The chemical problem at this site is variety. A binder of the DUF4847 domain-containing protein, a bacterial protein, has to cover greasy side chains, positive charges and a proline-containing loop that carries acids, all on one surface. The complexes described here are computed models, and the verdicts on binding are predictions drawn from them; nothing has been measured.

Target sequence: MKLKSILYLLITLPLLWSCNNEDNIEDIFSSGTWYLINFYGGGLDDAGTPEFTPKDDNATLEVIQKFTIVFNNDNTFKASAQNITFEGIWEANGKDRSVSINIEDRRNSTNLSNKFMDALVNARFYKGDSNYLRLAPEDKKSFIQLRHN

Starting binder, a 94-residue minibinder: DEEKKLTDEEKKELLSKLEIAFDELYKEKGLSARYAQDTIHSMKWALEDGFSPKQIKEYLDQLEYYLSFLEKGNKDLDFLKEFIEFWRDFFGLD

Modelled complex:
Amino acid sequence: MKLKSILYLLITLPLLWSCNNEDNIEDIFSSGTWYLINFYGGGLDDAGTPEFTPKDDNATLEVIQKFTIVFNNDNTFKASAQNITFEGIWEANGKDRSVSINIEDRRNSTNLSNKFMDALVNARFYKGDSNYLRLAPEDKKSFIQLRHN
Amino acid sequence: DEEKKLTDEEKKELLSKLEIAFDELYKEKGLSARYAQDTIHSMKWALEDGFSPKQIKEYLDQLEYYLSFLEKGNKDLDFLKEFIEFWRDFFGLD
């Protein structure tokens, strides 16, 4: 079947590139405290459309820019959002830029804090360096972006 | 929607201008300056990873949007307007 031969070629090409361009997960994720910038529409490689803008949503931006997450080298994380802190486990793979975040004993909180927790738990892919980090769900039609202060 | 191929020298020049713009914006306070800095960093990723003129236009449009909220008459912001014009001219963007 010609389709099977094409599929094998397509599958093997990405794997070869992944082996050649592996991210250093600790240098990215565990590089310090991550502060939320915004929630964005669009893909990980796109400019993205921020959900909140300085013109219309200044009060919201002042709140979410204080949301934090720290990814520890022991695969645990700690995070803070408004009136709660939360923690759990995380994993990432530098070969395919995959990520998984699981919150332990999650509690309902404010709308913005819940939105942040949802973005973390739904994250499947990342893009980043030691200064900026994006996390996106499986469909790659949105992402959150974080930075160090 | 054509990808533009850069020489190594052109890429170095653009990256250098991004660093200068980032450092100048770091002197500014407030959310719009912060978001402009973040946009400039994402443009660095685009230069490093490959891009289309459409993607660069989107970043420049965002940068102009954030700059429109910074205080009028701030002398340090004229460099950013010149930076945006340079990039639009370089990539043939309106």
């Amino acid at each position: 079947m010609k389709l099977k031969s094409i599929l094998y070629l397509l599958i093997t090409l990405p794997l070869l590139w992944s082996c050649n361009n592996e991210d250093n997960i600790e240098d990215i994720f565990s590089s310090g405290t991550w502060y939320l910038i915004n929630f964005y529409g669009g893909g990980l490689d796109d400019a993205g459309t921020p959900e909140f803008t300085p013109k219309d949503d200044n009060a919201t931006l002042e709140v979410i820019q204080k949301f934090t997450i720290v990814f520890n080298n022991d695969n645990t994380f700690k995070a803070s959002a408004q009136n709660i802190t939360f923690e759990g486990i995380w994993e990432a793979n530098g070969k395919d830029r995959s990520v998984s975040i699981n919150i332990e004993d999650r509690r309902n909180s404010t709308n913005l804090s819940n939105k942040f927790m949802d973005a973390l738990v739904n994250a499947r892919f990342y893009k980043g360096d030691s200064n900026y980090l994006r996390l996106a769900p499986e469909d790659k039609k949105s992402f959150i972006q974080l930075r160090h202060n | 929607d054509e990808e533009k191929k850069l020489t190594d020298e052109e890429k170095k020049e653009l990256l250098s201008k991004l660093e200068i713009a980032f450092d100048e914006l770091y002197k500014e306070k407030g959310l719009s300056a912060r978001y402009a800095q973040d946009t400039i960093h994402s443009m660095k990723w685009a230069l490093e990873d490959g891009f289309s003129p459409k993607q660069i236009k989107e970043y420049l449009d965002q940068l102009e949007y954030y700059l429109s909220f910074l205080e009028k008459g701030n002398k340090d912001l004229d460099f950013l307007k010149e930076f945006i014009e340079f990039w639009r001219d370089f990539f043939g963007l309106d």

The target's strands present Ile37 and Tyr132 close to the basic Lys127, Arg134 and Arg147. A helix offers Asn58, Leu61 and Gln65, and a loop runs from Asp45 past Pro54. The binder answers with helix 2, which lies over the strands and the target's helix, and helix 3, which follows the loop. At the start, binder Trp45 packs on Lys127, Gly128, Asp129, Tyr132 and Arg134, the broadest contact in the interface.

## Step 1: positions 34, 37, 45 and 59

The edit is Arg34→Glu/Gln37→Ile/Trp45→Gln/Tyr59→Lys. It is predicted to be severely damaging, so the starting binder remains the working design. Before the edit, Arg34 hydrogen-bonds to target Gln65 but sits near the like charge of Arg147. Trp45 covers its broad patch and hydrogen-bonds to Asp129, while Tyr59 bonds to the backbone of Asp46 and packs on Ala47. Gln37 makes only slight contact. The edited complex has no reliable modelled arrangement, so its new contacts cannot be read. Losing Trp45's large aromatic surface may contribute, but four changes came together and none can be singled out.

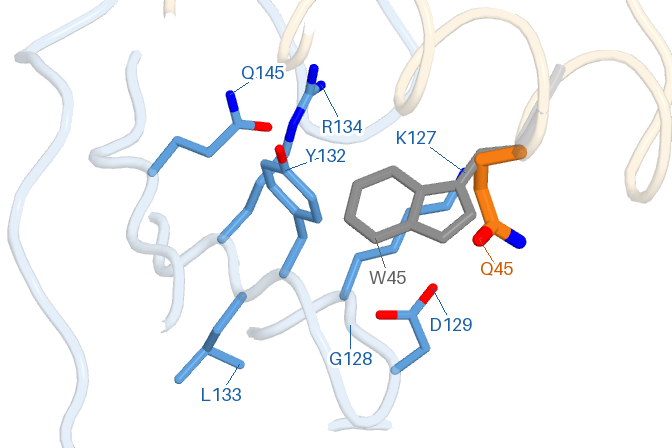
Trp45→Gln, with the old side chain in gray, the new one in orange and target residues including Lys127, Asp129, Tyr132 and Arg134 in blue. Throughout, dashed lines are the polar contacts of just the one model drawn; the discussion ignores those that don't recur across predictions.

## Step 2: position 38

The edit is Asp38→Ala, in the middle of helix 2. It is predicted to improve binding, and Ala38 enters the working design. Asp38 had packed on Ile37 and Tyr132, hydrogen-bonded to Tyr132 and formed a salt bridge with Arg147. Ala38 keeps only the packing on Tyr132, which binder Phe22 now also touches; Arg34 loses its bond to Gln65. The gain despite a lost salt bridge suggests that a charged group is costly beside these largely nonpolar neighbours.

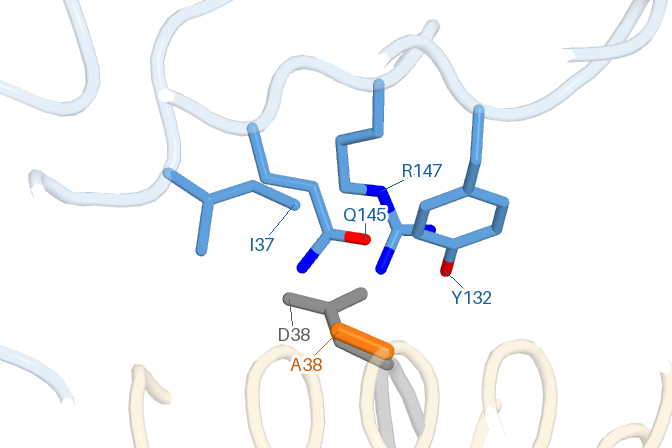
Asp38→Ala, near target Ile37, Tyr132, Gln145 and Arg147.

## Step 3: positions 34 and 35

The edit is Arg34→Ile/Tyr35→Leu. Predicted binding is improved, and both changes join the working design. Arg34 had been close to the like charge of Arg147, with its backbone hydrogen-bonded to that residue. Ile34 instead packs on Ile37, Gln65 and Arg147. Tyr35 gives up a hydrogen bond to the backbone of Ile37 and packing on Ile37, Asn38 and Leu61; Leu35 packs on Pro54. Removing the repulsion between two positive charges is a likely benefit, though the pair was tested only together.

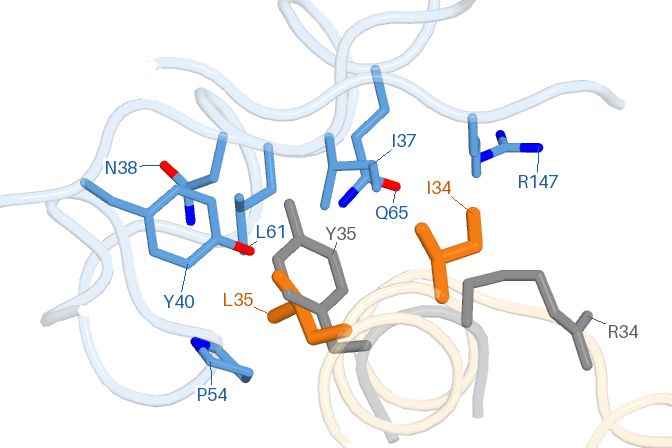
Arg34→Ile and Tyr35→Leu, near target Ile37, Pro54, Leu61, Gln65 and Arg147.

## Step 4: position 34

The edit is Ile34→Pro. It is predicted to impair binding greatly, and Ile34 stays in the working design. Pro34 still packs on Gln65 and Arg147 but no longer on Ile37, and neighbouring Leu31 loses its packing on Leu61. With one residue changed, the loss belongs to this substitution. It probably reflects, at least in part, the missing nonpolar contact with Ile37.

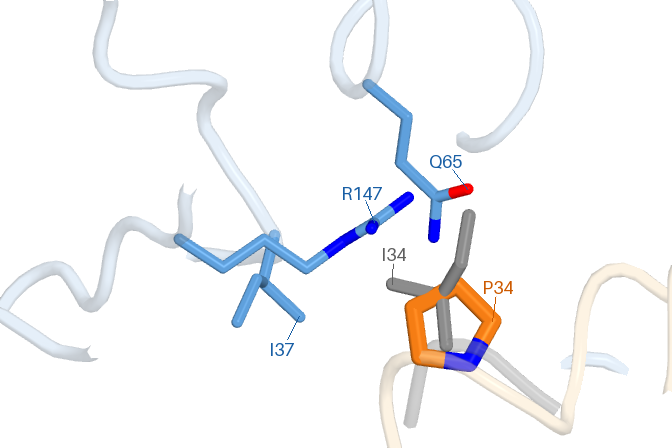
Ile34→Pro, near target Ile37, Gln65 and Arg147.

## Step 5: position 61

The edit is Asp61→Glu, on helix 3. Predicted binding is essentially unchanged, and the working design keeps Asp61. Neither side chain has a lasting contact with the target. The edit also preserves the negative charge and merely lengthens the side chain, so a neutral result is unsurprising.

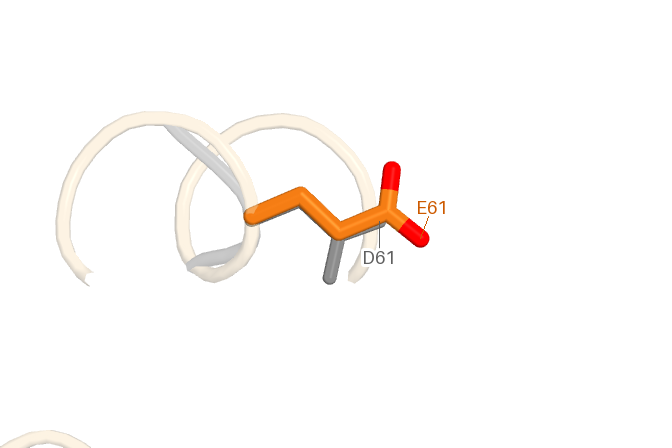
Asp61→Glu, with no target residue close enough to be drawn.

## Step 6: positions 26, 31, 49 and 58

The edit is Tyr26→Ser/Leu31→Ala/Asp49→Glu/Glu58→Lys. It is predicted to be advantageous, and all four changes enter the working design. Tyr26 had only grazed Asn149, and Ser26 has no steady contact. Leu31 had packed on Asn58, Leu61 and Glu62; the smaller Ala31 keeps Leu61 alone. Glu49 preserves Asp49's salt bridge with Lys127, along with its nearness to the like charge of Asp45. Lys58 packs on Ala47, where Glu58 had made slight contact. Placing a positive charge near the acidic loop may help, but the four contributions cannot be separated.

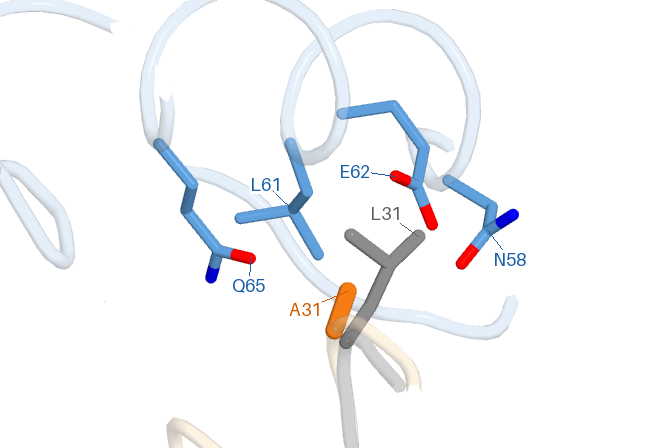
Leu31→Ala, near target Asn58, Leu61, Glu62 and Gln65.

## Step 7: position 65

The edit is Tyr65→Glu. It is predicted to be tolerated, with no real change in binding, and Tyr65 remains in the working design. Tyr65 packs on Thr53 and Pro54 and hydrogen-bonds to the backbone of Lys55, whereas Glu65 makes only slight contact with all three. The contacts alone would suggest a loss. That none is predicted implies that this tyrosine contributes less than its contacts suggest.

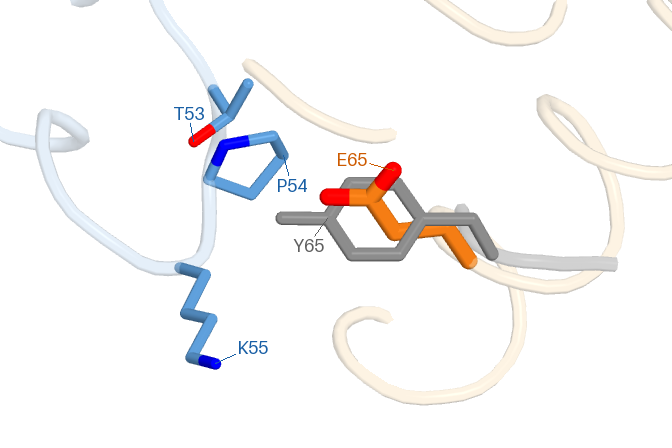
Tyr65→Glu, near target Thr53, Pro54 and Lys55.

## Step 8: positions 35, 38, 49 and 69

The edit is Leu35→Pro/Ala38→Trp/Glu49→Asp/Phe69→Tyr. It is predicted to be highly damaging, and the working design stands. Trp38 gains a great deal of contact: it packs on Ile37, Tyr40, Pro50, Tyr132, Phe143 and Gln145, and hydrogen-bonds to Gln145. Pro35 trades Pro54 for Ile37, Asp49 keeps its salt bridge with Lys127, and Tyr69 loses most of Phe69's packing on Pro54 and Lys55. Meanwhile the binder shifts on the target. Ser42 loses its bonds to Arg134 and Gln145, and Gln55 its bond to the backbone of Asp45. Trp38's bulk may drive the shift, although the other changes could share the blame.

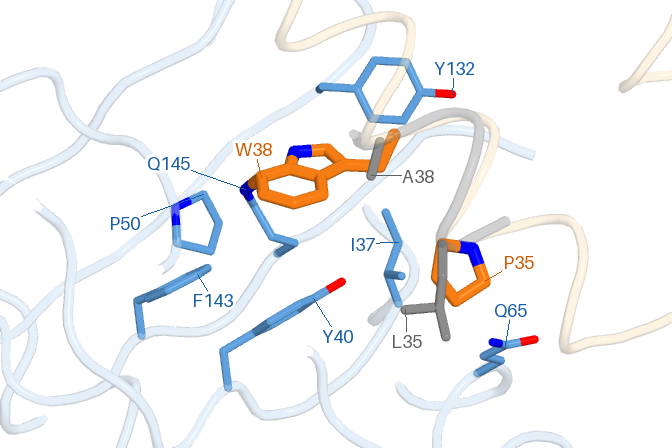
Leu35→Pro and Ala38→Trp, near target Ile37, Tyr40, Pro50, Tyr132, Phe143 and Gln145.

## Step 9: positions 34, 45, 59 and 66

The edit is Ile34→Gln/Trp45→Gln/Tyr59→Met/Tyr66→Val. Predicted binding is sharply reduced, leaving the working design as it was. Gln34 gains a hydrogen bond to Arg147 and still packs on Arg147 and Gln65, but loses Ile37. Gln45 retains only slight contact with Lys127 and Asp129. Met59 still packs on Ala47, while Val66 loses Tyr66's packing on Pro54. The most visible deficit is the aromatic surface lost at position 45, a plausible but unisolated cause.

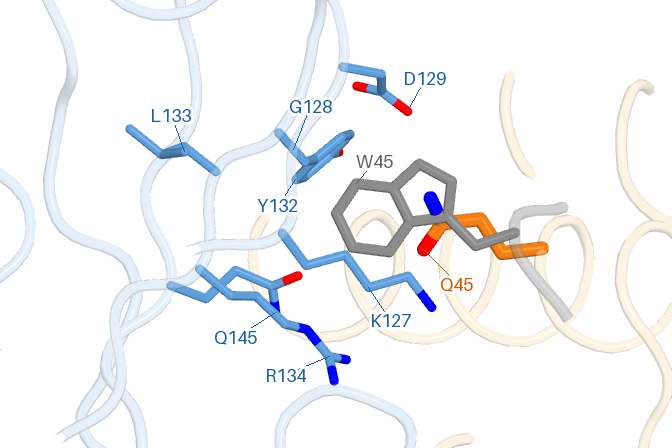
Trp45→Gln, near target Lys127, Gly128, Asp129, Tyr132 and Arg134.

## Step 10: positions 32, 35, 55 and 66

The edit is Ser32→Ala/Leu35→Val/Gln55→Glu/Tyr66→His. It is predicted to impair binding, and the working design does not change. Val35 packs on Ile37 and Leu61 instead of Pro54. Glu55 loses Gln55's hydrogen bond to the backbone of Asp45, His66 still packs on Pro54, and position 32 makes slight contact either way. The binder also shifts, and Lys58 loses its packing on Ala47. A new negative charge at position 55, close to Asp45, may be unfavourable, but the group does not isolate it.

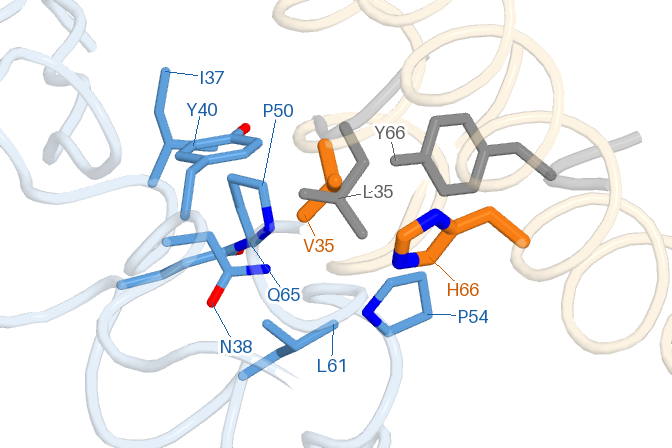
Leu35→Val and Tyr66→His, near target Ile37, Pro54, Leu61 and Gln65.

## Step 11: positions 45, 59, 65 and 66

The edit is Trp45→Met/Tyr59→Asp/Tyr65→Asp/Tyr66→Asp. It is predicted to be severely damaging, and the working design is retained. Beforehand, Trp45 covers its strand patch, Tyr59 packs on Ala47, and Tyr65 and Tyr66 both pack on Pro54. Afterwards the model settles on no dependable placement, so no new contacts can be described. Exchanging three aromatic rings for negative charges beside a loop that already holds acids is a likely problem, though Met45 may matter too.

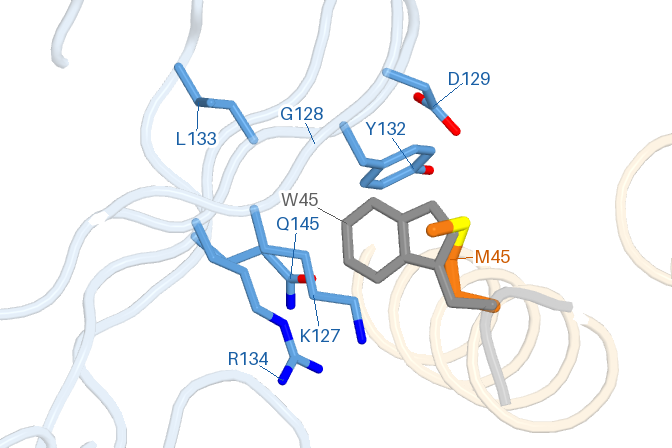
Trp45→Met, near target Lys127, Gly128, Asp129, Tyr132 and Arg134.

## Step 12: positions 42 and 59

The edit is Ser42→Asn/Tyr59→Phe. Predicted binding is about the same, and the working design keeps Ser42 and Tyr59. Asn42 preserves the hydrogen bonds to Arg134 and Gln145, and Phe59 still packs on Ala47. Both replacements therefore maintain the local contacts, which fits the neutral result, even though Ala38 loses its packing on Tyr132 and His41 its packing on Asp129.

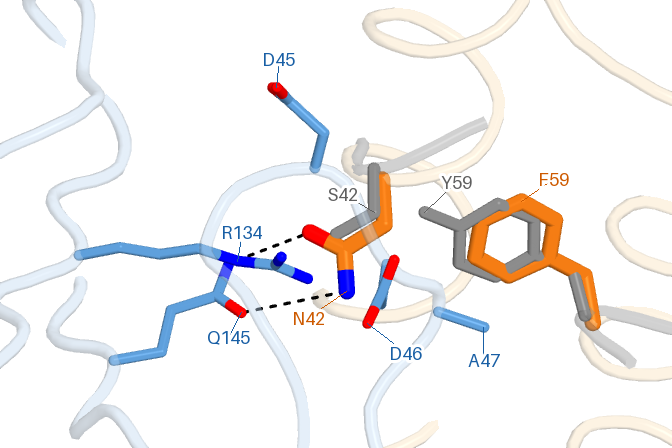
Ser42→Asn and Tyr59→Phe, near target Ala47, Arg134 and Gln145.

## Step 13: position 42

The edit is Ser42→Asn alone. It is predicted to be tolerated, with binding effectively level, and Ser42 stays in the working design. Asn42 again hydrogen-bonds to Arg134 and Gln145, so one polar side chain seems able to replace the other. His41 again loses its packing on Asp129, without a visible penalty.

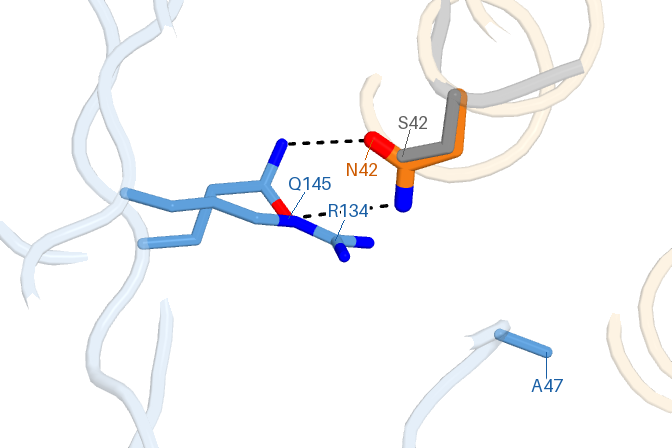
Ser42→Asn, near target Arg134 and Gln145.

## Step 14: positions 34 and 69

The edit is Ile34→Ser/Phe69→Leu. Predicted binding is reduced, and the working design is kept. Ser34 has no contact with Ile37 and only slight contact with Gln65 and Arg147. Leu69 packs on Pro54 and Lys55 as Phe69 did. Gln37 gains a hydrogen bond to Arg147, while Ser42 loses its bond to Gln145. The small, polar Ser34 is the likelier weak point, given that position 69 keeps its contacts.

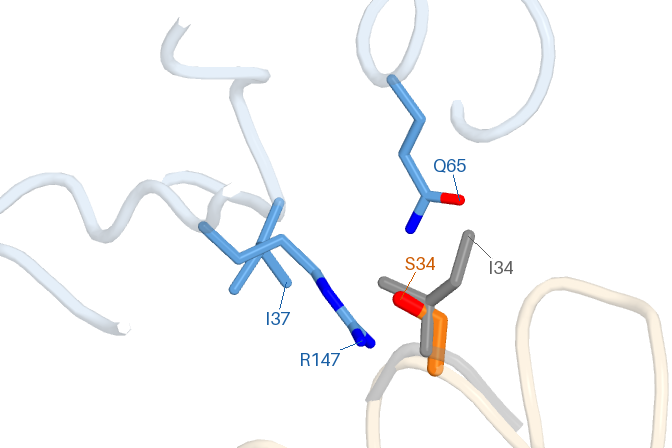
Ile34→Ser, near target Ile37, Gln65 and Arg147.

## Step 15: positions 22, 31, 38 and 59

The edit is Phe22→Tyr/Ala31→Glu/Ala38→Val/Tyr59→Asn. It is predicted to be strongly damaging, so the working design is untouched. Tyr22 adds a hydrogen bond to Tyr132, and Val38 adds packing on Gln145 to that on Ile37 and Tyr132. Glu31 reaches Leu61, Glu62 and Gln65, but lies close to the like charge of Glu62. Asn59 makes only slight contact with Ala47. That repulsion at Glu62 may contribute, yet the contacts do not fully explain so large a loss.

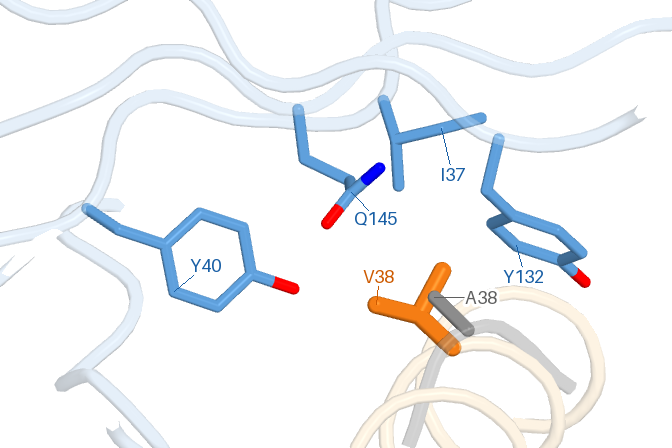
Ala38→Val, near target Ile37, Tyr40, Tyr132 and Gln145.

## Step 16: positions 31, 42, 49 and 62

The edit is Ala31→Pro/Ser42→Asn/Glu49→Asp/Gln62→His. Predicted binding is unchanged within the model's resolution, and the working design stays as it is. Pro31 packs on Leu61 and Glu62. Asn42 keeps its bond to Gln145 but not to Arg134, and Asp49 maintains the salt bridge with Lys127. His62 exchanges a hydrogen bond to the backbone of Gly48 for packing on Pro50. Gln55 also loses its bond to the backbone of Asp45. Gains and losses may offset each other here, but the contacts cannot prove it.

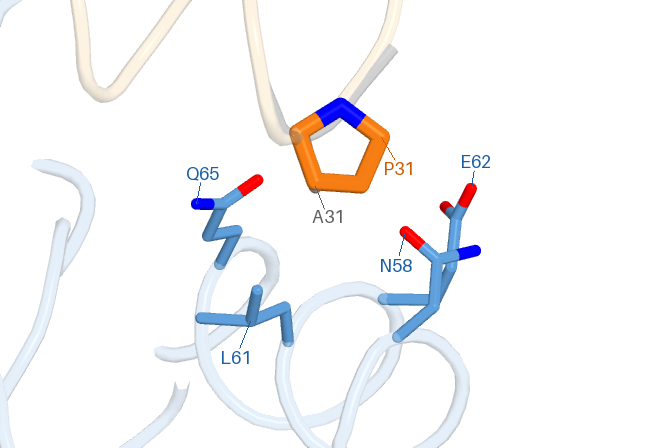
Ala31→Pro, near target Asn58, Leu61, Glu62 and Gln65.

## What this target wants from a binder

The best design overall is the one reached at step 6, and its predicted binding is far better than the starting binder's.

Final design: DEEKKLTDEEKKELLSKLEIAFDELSKEKGASAILAQATIHSMKWALEEGFSPKQIKKYLDQLEYYLSFLEKGNKDLDFLKEFIEFWRDFFGLD

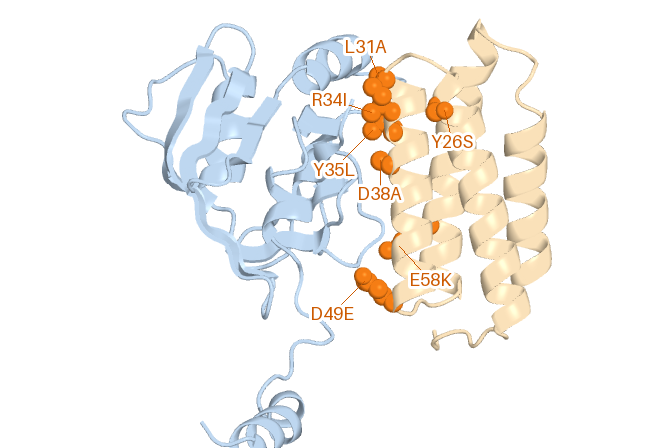
The whole final complex, with the target in pale blue, the binder in pale orange and the side chains that differ from the start as orange spheres.

The predictions favor a nonpolar centre on helix 2. Position 34 suits isoleucine, which touches Ile37 beside Arg147; proline alone is strongly damaging, and glutamine and serine appear only in groups that lose. Position 38 favors small, uncharged alanine over aspartate. Valine and tryptophan there add contacts, but within failing groups, so more contact is no guarantee of better binding. Leucine at position 35 arrived in a successful pair, and its replacements were never tested alone.

Trp45 looks like the broad aromatic anchor over Lys127 and Tyr132. Every group that replaces it fares far worse, though none isolates it. Position 49 calls for an acid to pair with Lys127, and either length keeps the salt bridge. Position 42 accepts serine or asparagine, both able to hydrogen-bond.

Along the loop, the demands are looser. Glutamate is tolerated at position 65, and phenylalanine at 59 when paired with Asn42. Several added acids near Asp45 and Asp46 are best avoided, as is an acid at position 31 near Glu62, although both cautions rest on combined edits.